Side-chain changes in an antibody Fv directed at a bacterial YecA family protein

Target, a YecA family protein or one domain of it: MKDVLTIQEPYAAMYEFLKEQYGLSPSDELGGLLGSMSLLADGTPADAAVWTDWMRAVQNARQGAVDMRLNLTPE

Starting Fv: VH: QVQLVQSGAEVKKPGASVKVSCKASGYTFTSHRINWVRQAPGQGLEWMGDINAFLNRTQYDKKFQGRVTMTRDTSISTAYMELSRLRSDDTAVYYCARYRFHFVDKTIDGVWGQGTTVTVSS VL: DIQMTQSPSFLSASVGDRVTITCRASQGVYSHLAWYQQKPEKAPKRLIYAASNLDSGVPSRFSGSGSGTEFTLTISSLQPEDFATYYCQQSYSTPYTFGQGTKLEIK

Predicted starting complex, target first:
């Protein structure tokens, strides 16, 4: 069977991954991000701008425009 | 205690620019966006834009696009709003505000600066 | 842009009264609606976020309800310190617009 995700599943996976990282190494930046990403009862993120940012990231990933290489550059 | 402390009142002539500062304390500055809202005398509140302090990413109301610049300096936990080509109808109190959505700490949401009065007159 | 229309624009009431202020959005904003209180010459203070959630330290006589396009702020028993102007704001779609305000006067 092919491994296909809905649009919501990668968001939930990212949330779970980041929540585990927060538990290992708490920071206010990560706490703020997780708070903004958390869903309200109506299923939308607490900060509506987060969905816009998420969809921009999804678009970049689908177009192969995400550079995940480790880059060791000066500066 | 979470605070946003703004710079003092400004008097400007038409055509000039003004830069208002907003210094944050009591929380990690980069964890939340800073919003800028203004209020003309006797009028309601008007959202101008916001800045994500971590990403250095801005959103502006198109009404101000081309005249407004929102920036920040993370080393001193300070956000800035600069408005150029000032007109008399830019006379207002300018506020910064932070809306908090923290995963664990939910004690305070929606802190406002004290406001900065900008008067534009010839 | 999403227009936010408050009703009424002015409201006069007595201490102890139950008052209701409504806010209508020109487009659906789900629950991304906040209520603010502003006293003369002071910065606004947020009372309600996400339509119905009370901000920390806000008295329980304040409550919010609604979703989509119709929202209500209720004060169950008006107190003298509730003299203020009240604003709604949507934060679903930029620009994050405010309603025109409701001035509440105490008789």
């Amino acid at each position: 069977m092919k491994d296909v995700l809905t649009i919501q599943e990668p968001y939930a996976a990212m949330y779970e991954f980041l929540k585990e990282q927060y538990g290992l190494s708490p920071s206010d930046e990560l706490g703020g991000l997780l708070g903004s990403m958390s869903l309200l009862a109506d299923g939308t993120p607490a900060d509506a701008a987060v969905w816009t940012d998420w969809m921009r990231a999804v678009q970049n990933a689908r177009q192969g425009a995400v550079d995940m290489r480790l880059n060791l550059t000066p500066e | 205690q979470v605070q946003l402390v703004q710079s003092g009142a400004e008097v400007k002539k038409p055509g000039a620019s003004v830069k208002v500062s907003c210094k944050a304390s009591g929380y990690t500055f980069t964890s939340h966006r800073i919003n800028w809202v203004r209020q003309a005398p006797g009028q309601g509140l008007e959202w101008m834009g916001d800045i994500n302090a971590f990403l250095n990413r801005t959103q502006y109301d198109k009404k101000f696009q081309g005249r407004v610049t929102m920036t920040r300096d993370t080393s001193i936990s300070t956000a800035y709003m600069e408005l150029s080509r000032l007109r008399s109808d830019d006379t207002a109190v300018y506020y910064c505000a932070r809306y908090r959505f923290h995963f664990v700490d939910k004690t305070i949401d929606g802190v406002w600066g004290q406001g900065t009065t900008v008067t534009v007159s010839s | 842009d999403i227009q936010m229309t408050q009703s009424p624009s002015f409201l006069s009431a007595s201490v102890g009264d139950r008052v209701t202020i409504t806010c209508r959005a020109s487009q659906g904003v789900y629950s991304h609606l906040a209520w603010y209180q502003q006293k003369p010459e002071k910065a606004p203070k947020r009372l309600i976020y996400a339509a119905s959630n009370l901000d920390s330290g806000v008295p329980s006589r304040f409550s919010g309800s609604g979703s989509g396009t119709e929202f209500t702020l209720t004060i169950s028993s008006l107190q003298p310190e509730d003299f203020a102007t009240y604003y709604c704001q949507q934060s679903y779609s930029t620009p994050y617009t405010f309603g025109q305000g409701t001035k509440l006067e105490i008789k």

The site comprises helical target residues, including Y22, D28, G31 to S36 and D53, and a loop carrying D42, T44, A46 and D47. The starting Fv lays CDR-H3 against the helical surface and CDR-L1 against the loop. Binder residues are marked HC (heavy chain) or LC (light chain) and numbered sequentially along each chain.

All structures and binding outcomes here are computed, and none has been tested by experiment. Each mutant is built on and compared with the template, the best design so far.

1. True or false: HC S31T with LC S31L/H32M weakens predicted binding. Result: True, greatly. In the template, LC S31 hydrogen-bonds to target D42, LC H32 bonds to target T44, and HC S31 only grazes the site. The mutant cannot be placed reliably, plausibly because hydrophobic side chains cannot replace those polar CDR-L1 contacts.

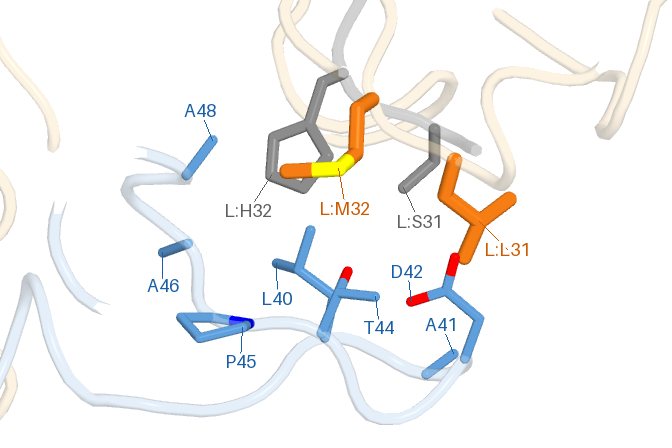
LC S31L/H32M near target D42, T44 and A48, with old side chains gray, new ones orange and target residues blue. The close-ups each come from a single predicted structure, whose polar contacts are dashed; only those that persist from model to model count as bonds in the text.

2. Is my colleague right that HC R57L/H102F with LC S31R is predicted to bind more poorly? Result: Yes, far more poorly. The changes remove side chains that link HC R57 to target D53, HC H102 to target D28 and LC S31 to target D42. No dependable complex emerges, and the blame cannot be divided.

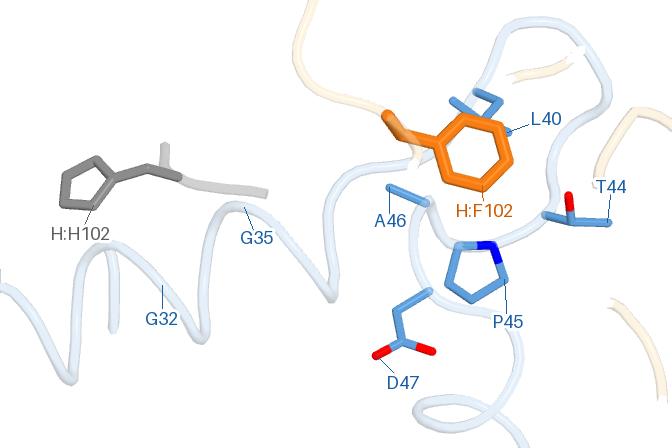
HC H102F, overlaid on the template's pose, near target G35, A46 and D47.

3. In what direction, if any, does HC F101Y/H102D/V104D move predicted binding? Result: Upward, and this becomes the template. In CDR-H3, HC Y101 keeps the ring packing against target G35, S36, A46 and D47. HC D102 gives up the bond to target D28, while HC D104 adds a hydrogen bond to target Y22 that valine cannot make. HC S31 also gains bonds to the target backbone. The new bonds may explain the gain, though no change is isolated.

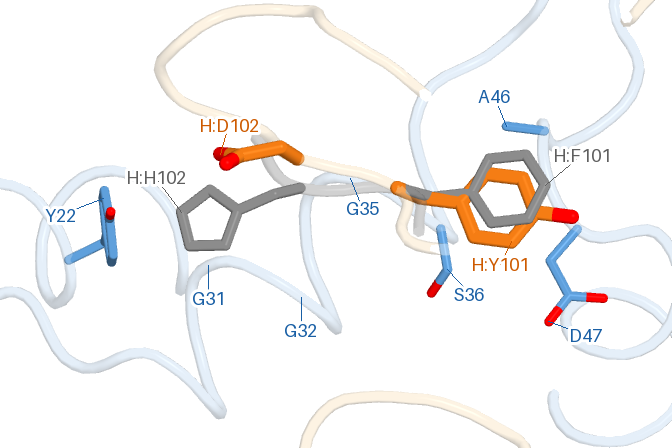
HC F101Y/H102D near target G31, G35, S36 and D47.

4. Tighter or looser predicted binding after HC F54D with LC Y30N? Result: Much looser. In the template, HC F54 in CDR-H2 rests on target E29, and LC Y30 on target D42 and T44. The mutant has no trustworthy placement. Losing both rings and adding negative charge beside a glutamate are likely causes.

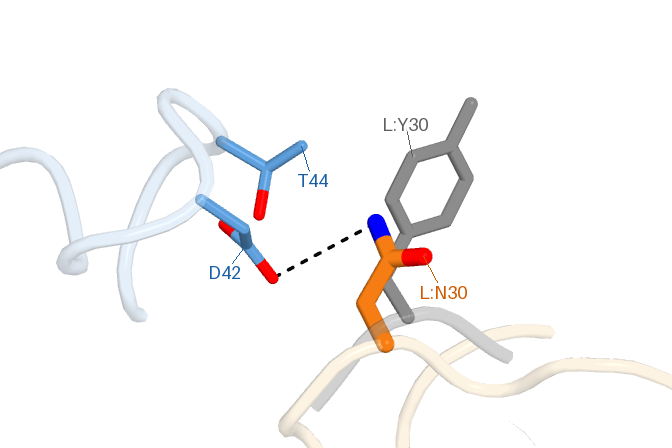
LC Y30N beside target D42 and T44.

5. True or false: HC R57K/F103L with LC Y30F makes a weaker binder in the model. Result: True. HC K57 loses arginine's salt bridge to target D53. HC L103 still meets target Y22 and L34 but lacks the ring's reach to target K19 and G31, and HC D104 loses its hydrogen bond. LC F30 packs as tyrosine does, which points suspicion at the heavy chain.

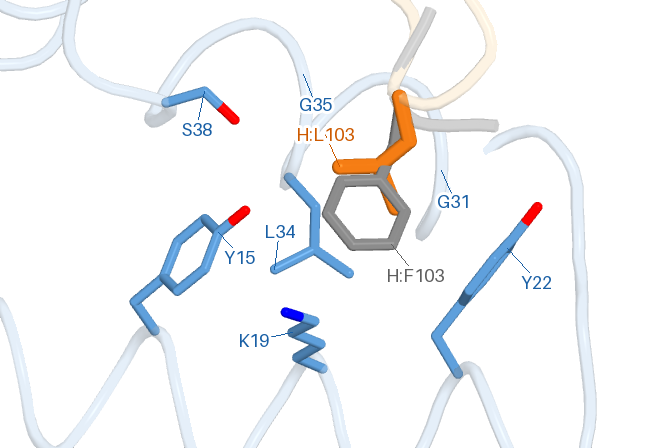
HC F103L among target K19, Y22, G31 and L34.

6. A colleague expects HC T58I with LC T94S to bind more poorly. Does the prediction agree? Result: No, modelled binding is stronger, and both changes enter the template. Neither position, in CDR-H2 and CDR-L3 respectively, contacts the target steadily before or after. However, HC R57 gains a salt bridge to target D47 and packing on target A49, and HC R100 pairs with target D28, while HC S31 loses its backbone bonds. The benefit seems indirect, perhaps through loop positioning.

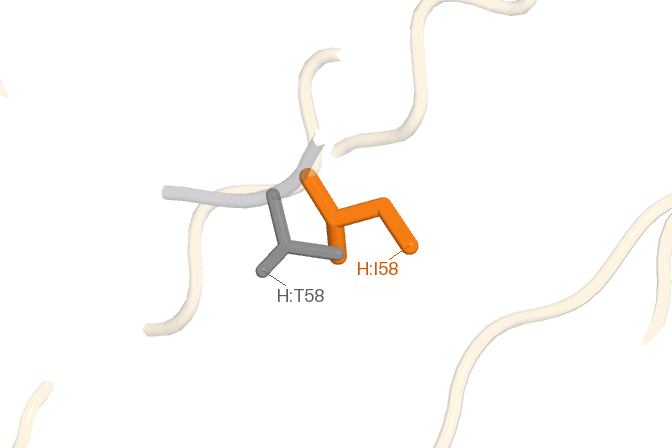
HC T58I, with no target residue near enough to draw.

7. Which way, if any, does HC R100L/D104K shift computed binding? Result: Downward. HC L100 cannot keep the salt bridge to target D28, and HC K104 merely brushes target Y22, where aspartate makes a hydrogen bond. HC R57 also lets go of target D47 and A49. Any of these losses could contribute.

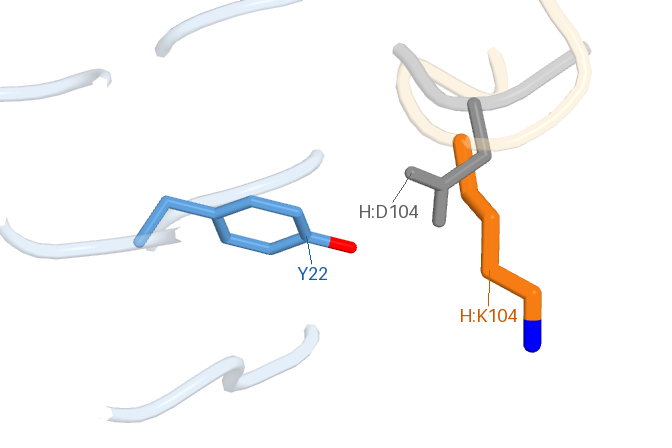
HC D104K beside target Y22.

8. Tighter or looser modelled binding after HC I34L/G110L? Result: Tighter, and this is the new template. These CDR-H1 and CDR-H3 positions make no lasting target contact with either old or new residues. HC F54 gains packing on target G32, but the contacts otherwise leave the improvement unexplained.

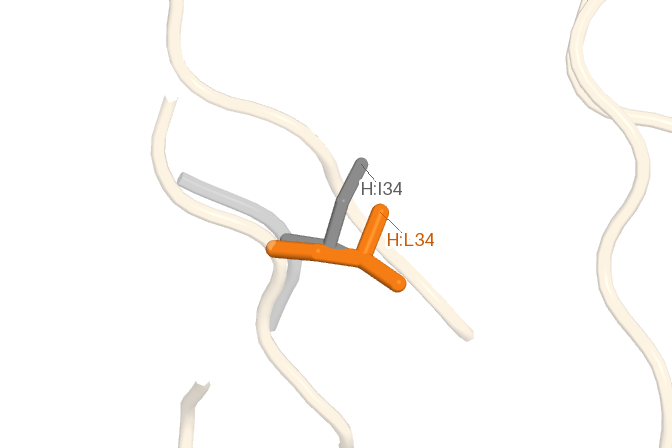
HC I34L, with no target residue within drawing range.

9. True or false: HC H32S/N52R weakens predicted binding. Result: False; it barely shifts, and the template stays. HC S32 drops histidine's hydrogen bond to target D28. HC R52 trades a bond to target D47 for a salt bridge to target D53 and packing on target A49. HC R57 loses target D47 and A49, while HC T28 and T30 gain bonds to target D28 and E29. Gains and losses appear to cancel.

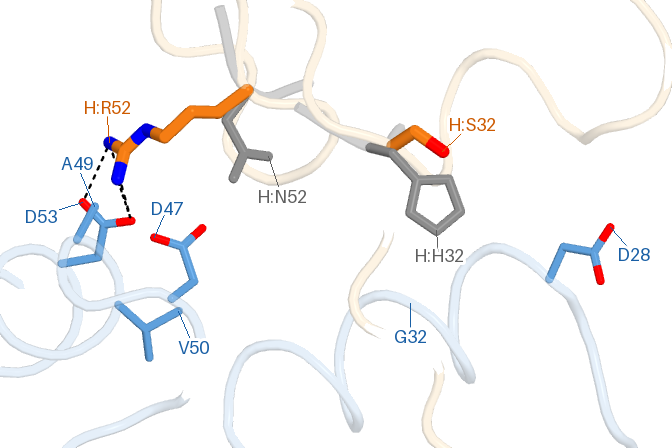
HC H32S/N52R near target D28, D47, A49 and D53.

10. Is it true, as my colleague thinks, that HC H32Y/R33S/R57S binds more poorly in the model? Result: Yes, by a wide margin. HC Y32 loses the bond to target D28, HC S33 the salt bridge to target D47, and HC S57 the bridges to target D47 and D53. Short, neutral serines probably leave this acidic patch without the positive partners it favors.

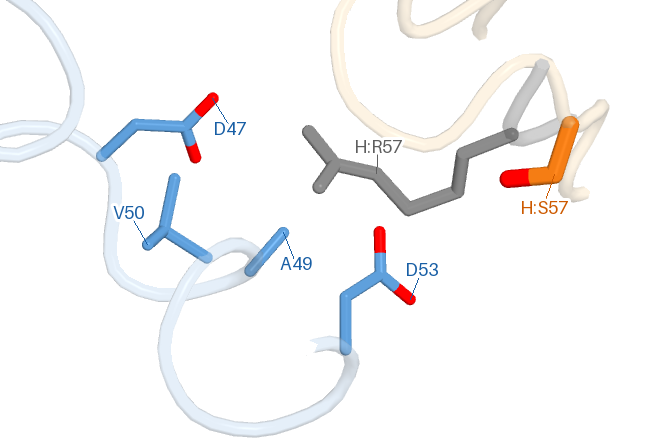
HC R57S near target D47, A49 and D53.

11. In what direction, if any, does HC Q59Y/F103Q move expected binding? Result: Downward. HC position 59 only skims the target as either residue. HC Q103 hydrogen-bonds to target Y15 and the G35 backbone but no longer packs against target K19 or G35, and HC N52 loses its bond to target D47. New polar bonds apparently do not repay the lost aromatic surface.

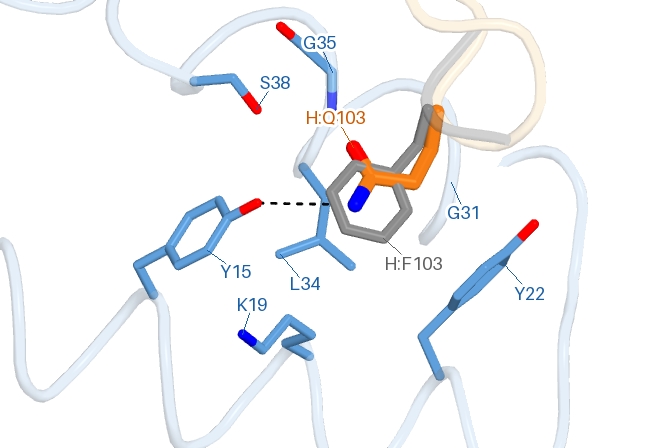
HC F103Q among target Y15, K19, Y22 and G35.

12. Tighter or looser predicted binding after HC Y99I/D104E? Result: Neither, really, so the template stands. HC position 99 has no steady target contact either way, and HC E104 preserves both the hydrogen bond and the packing with target Y22. Either acid seems to serve, even though HC N52 and F54 shed some contact.

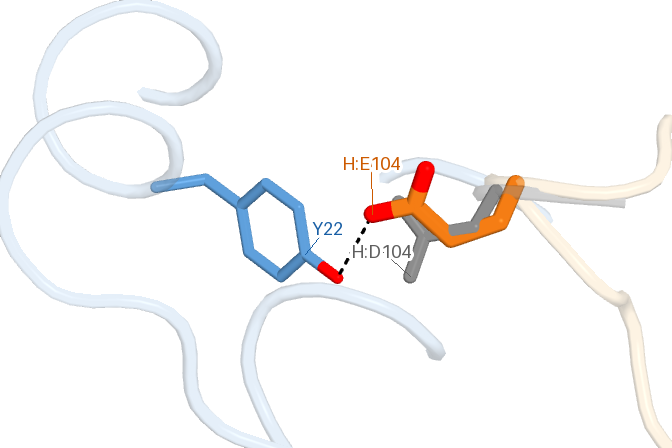
HC D104E beside target Y22.

13. True or false: HC Y101H/I108A lowers computed affinity. Result: True, sharply. HC H101 keeps target G35 and A46 but loses target S36 and D47, and HC A108 forfeits a faint touch on target A46. HC N52 and F54 lose contacts too. The smaller, more polar ring probably covers this surface less well.

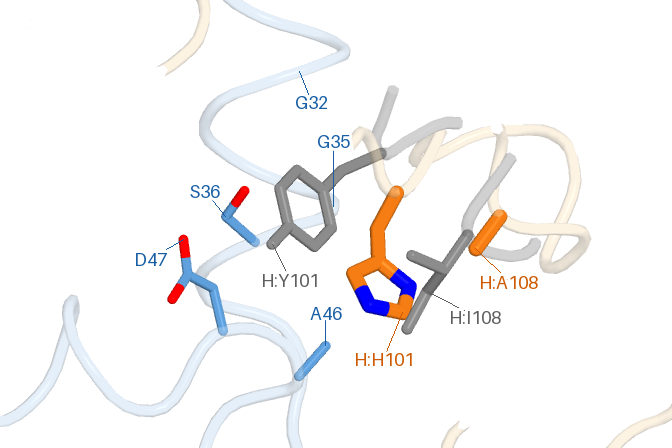
HC Y101H/I108A near target G35, S36, A46 and D47.

14. My colleague suspects that HC R100N/D104L binds more poorly than the template. Is that the prediction? Result: Yes. Neutral HC N100 loses the salt bridge to target D28, and HC L104 cannot hydrogen-bond to target Y22 and hardly reaches it. New bonds from HC T28 and T30 to target D28 and E29 apparently fail to compensate.

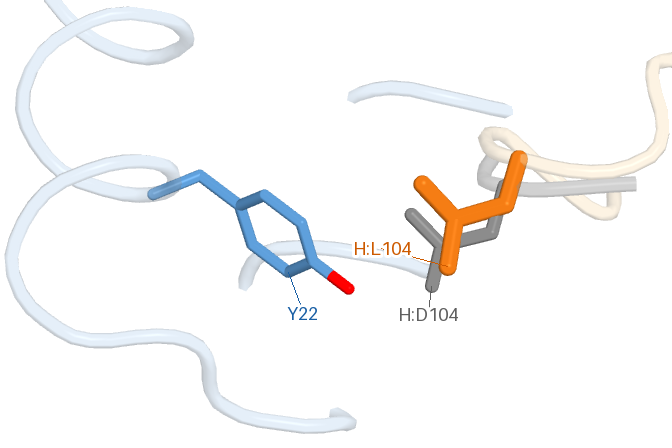
HC D104L beside target Y22.

15. Which way, if any, does HC T30S/R100E with LC Y30G move modelled binding? Result: Downward. HC position 30 stays marginal. HC E100 loses the bridge to target D28 and now shares its charge. LC G30 has no ring to lay on target D42 and T44, and neighboring LC S31 loses a bond to target D42. The latter two changes are the likelier causes.

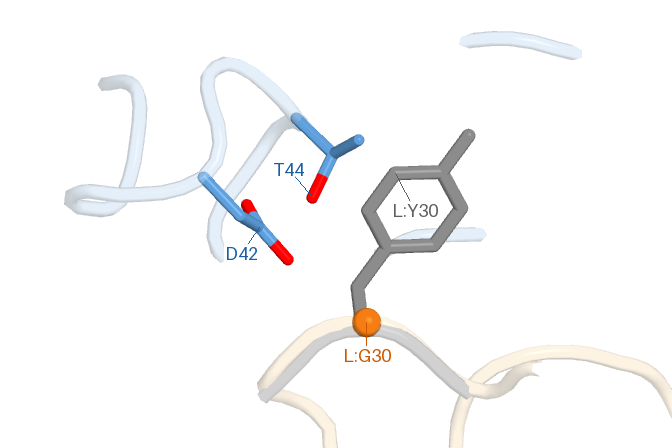
LC Y30G beside target D42 and T44.

16. Tighter or looser predicted binding after HC S31N/Y101H with LC H32I? Result: Far looser. In the template, HC S31 is peripheral, but LC H32 bonds to target T44 and the P45 backbone and, like HC Y101, lies against target A46. The mutant finds no reliable binding position, perhaps because both chains lose their hold on the same target loop.

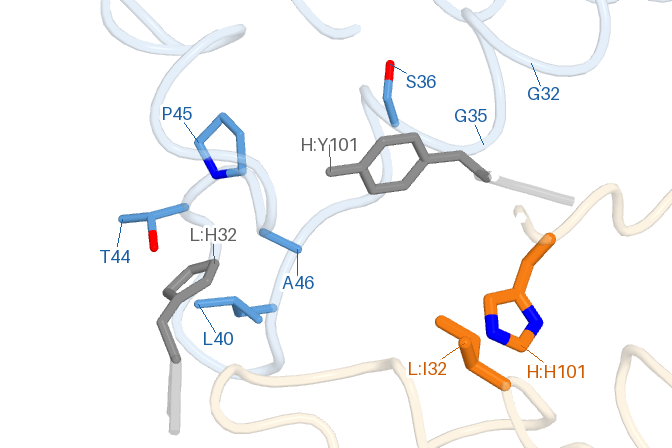
HC Y101H and LC H32I near target G35, T44, P45 and A46.

17. True or false: HC R33K/Y101D weakens expected binding. Result: True, severely. HC K33 retains the salt bridge to target D47, whereas HC D101 replaces broad ring packing with glancing contact at target G32, G35 and S36. HC F103 also slips off target G35. A small acid on an already acidic surface is the more probable culprit.

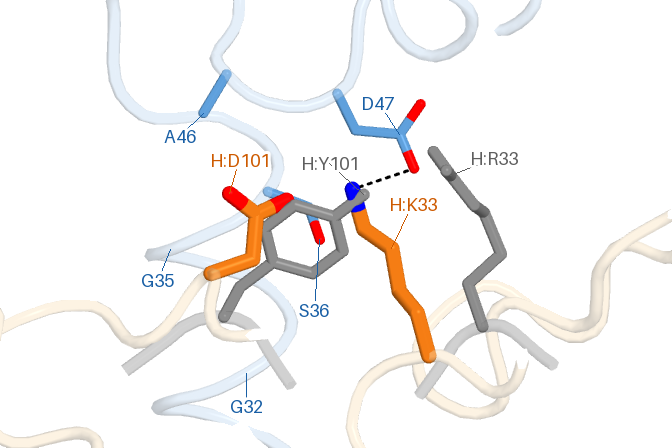
HC R33K/Y101D near target G35, S36, A46 and D47.

The best design is mutant 8, which accumulates HC I34L/T58I/F101Y/H102D/V104D/G110L and LC T94S. Its predicted binding is far better than that of the starting Fv, and its interface is modelled with moderate confidence.

Final Fv: VH: QVQLVQSGAEVKKPGASVKVSCKASGYTFTSHRLNWVRQAPGQGLEWMGDINAFLNRIQYDKKFQGRVTMTRDTSISTAYMELSRLRSDDTAVYYCARYRYDFDDKTIDLVWGQGTTVTVSS VL: DIQMTQSPSFLSASVGDRVTITCRASQGVYSHLAWYQQKPEKAPKRLIYAASNLDSGVPSRFSGSGSGTEFTLTISSLQPEDFATYYCQQSYSSPYTFGQGTKLEIK

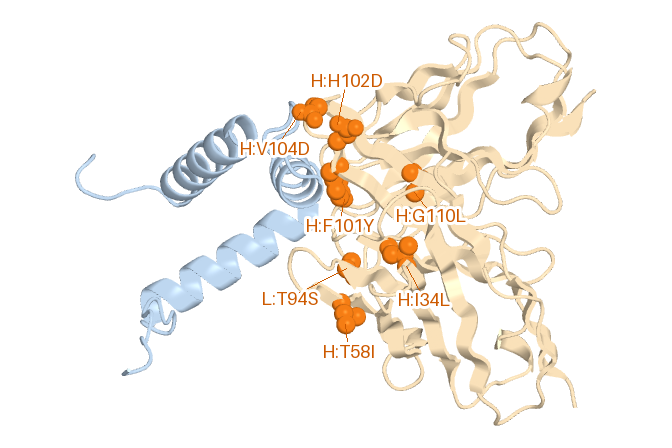
The whole final complex, with the target pale blue, the binder pale orange and side chains that differ from the start as orange spheres.

The predictions favor large aromatic rings at the center of the site, where the target's glycines leave room: tyrosine at HC 101 over target G35, S36, A46 and D47, and phenylalanine at HC 103 against target K19, Y22, G31 and L34. HC F54 and LC Y30 extend that packing.

Around the rings, they favor positive side chains facing the target's acids, with HC R33 and R57 at target D47, HC R57 also at target D53, and HC R100 at target D28. They also favor either acid at HC 104 for target Y22, and hydrogen-bonding residues at LC 31 and 32 for target D42 and T44. Changes outside the contact surface can help as well.

Because every mutant combines changes, these preferences are inferences. On that footing, the predictions argue against shrinking the rings, neutralizing or reversing the arginines' charge, and replacing hydrogen-bonding contacts with hydrophobic side chains.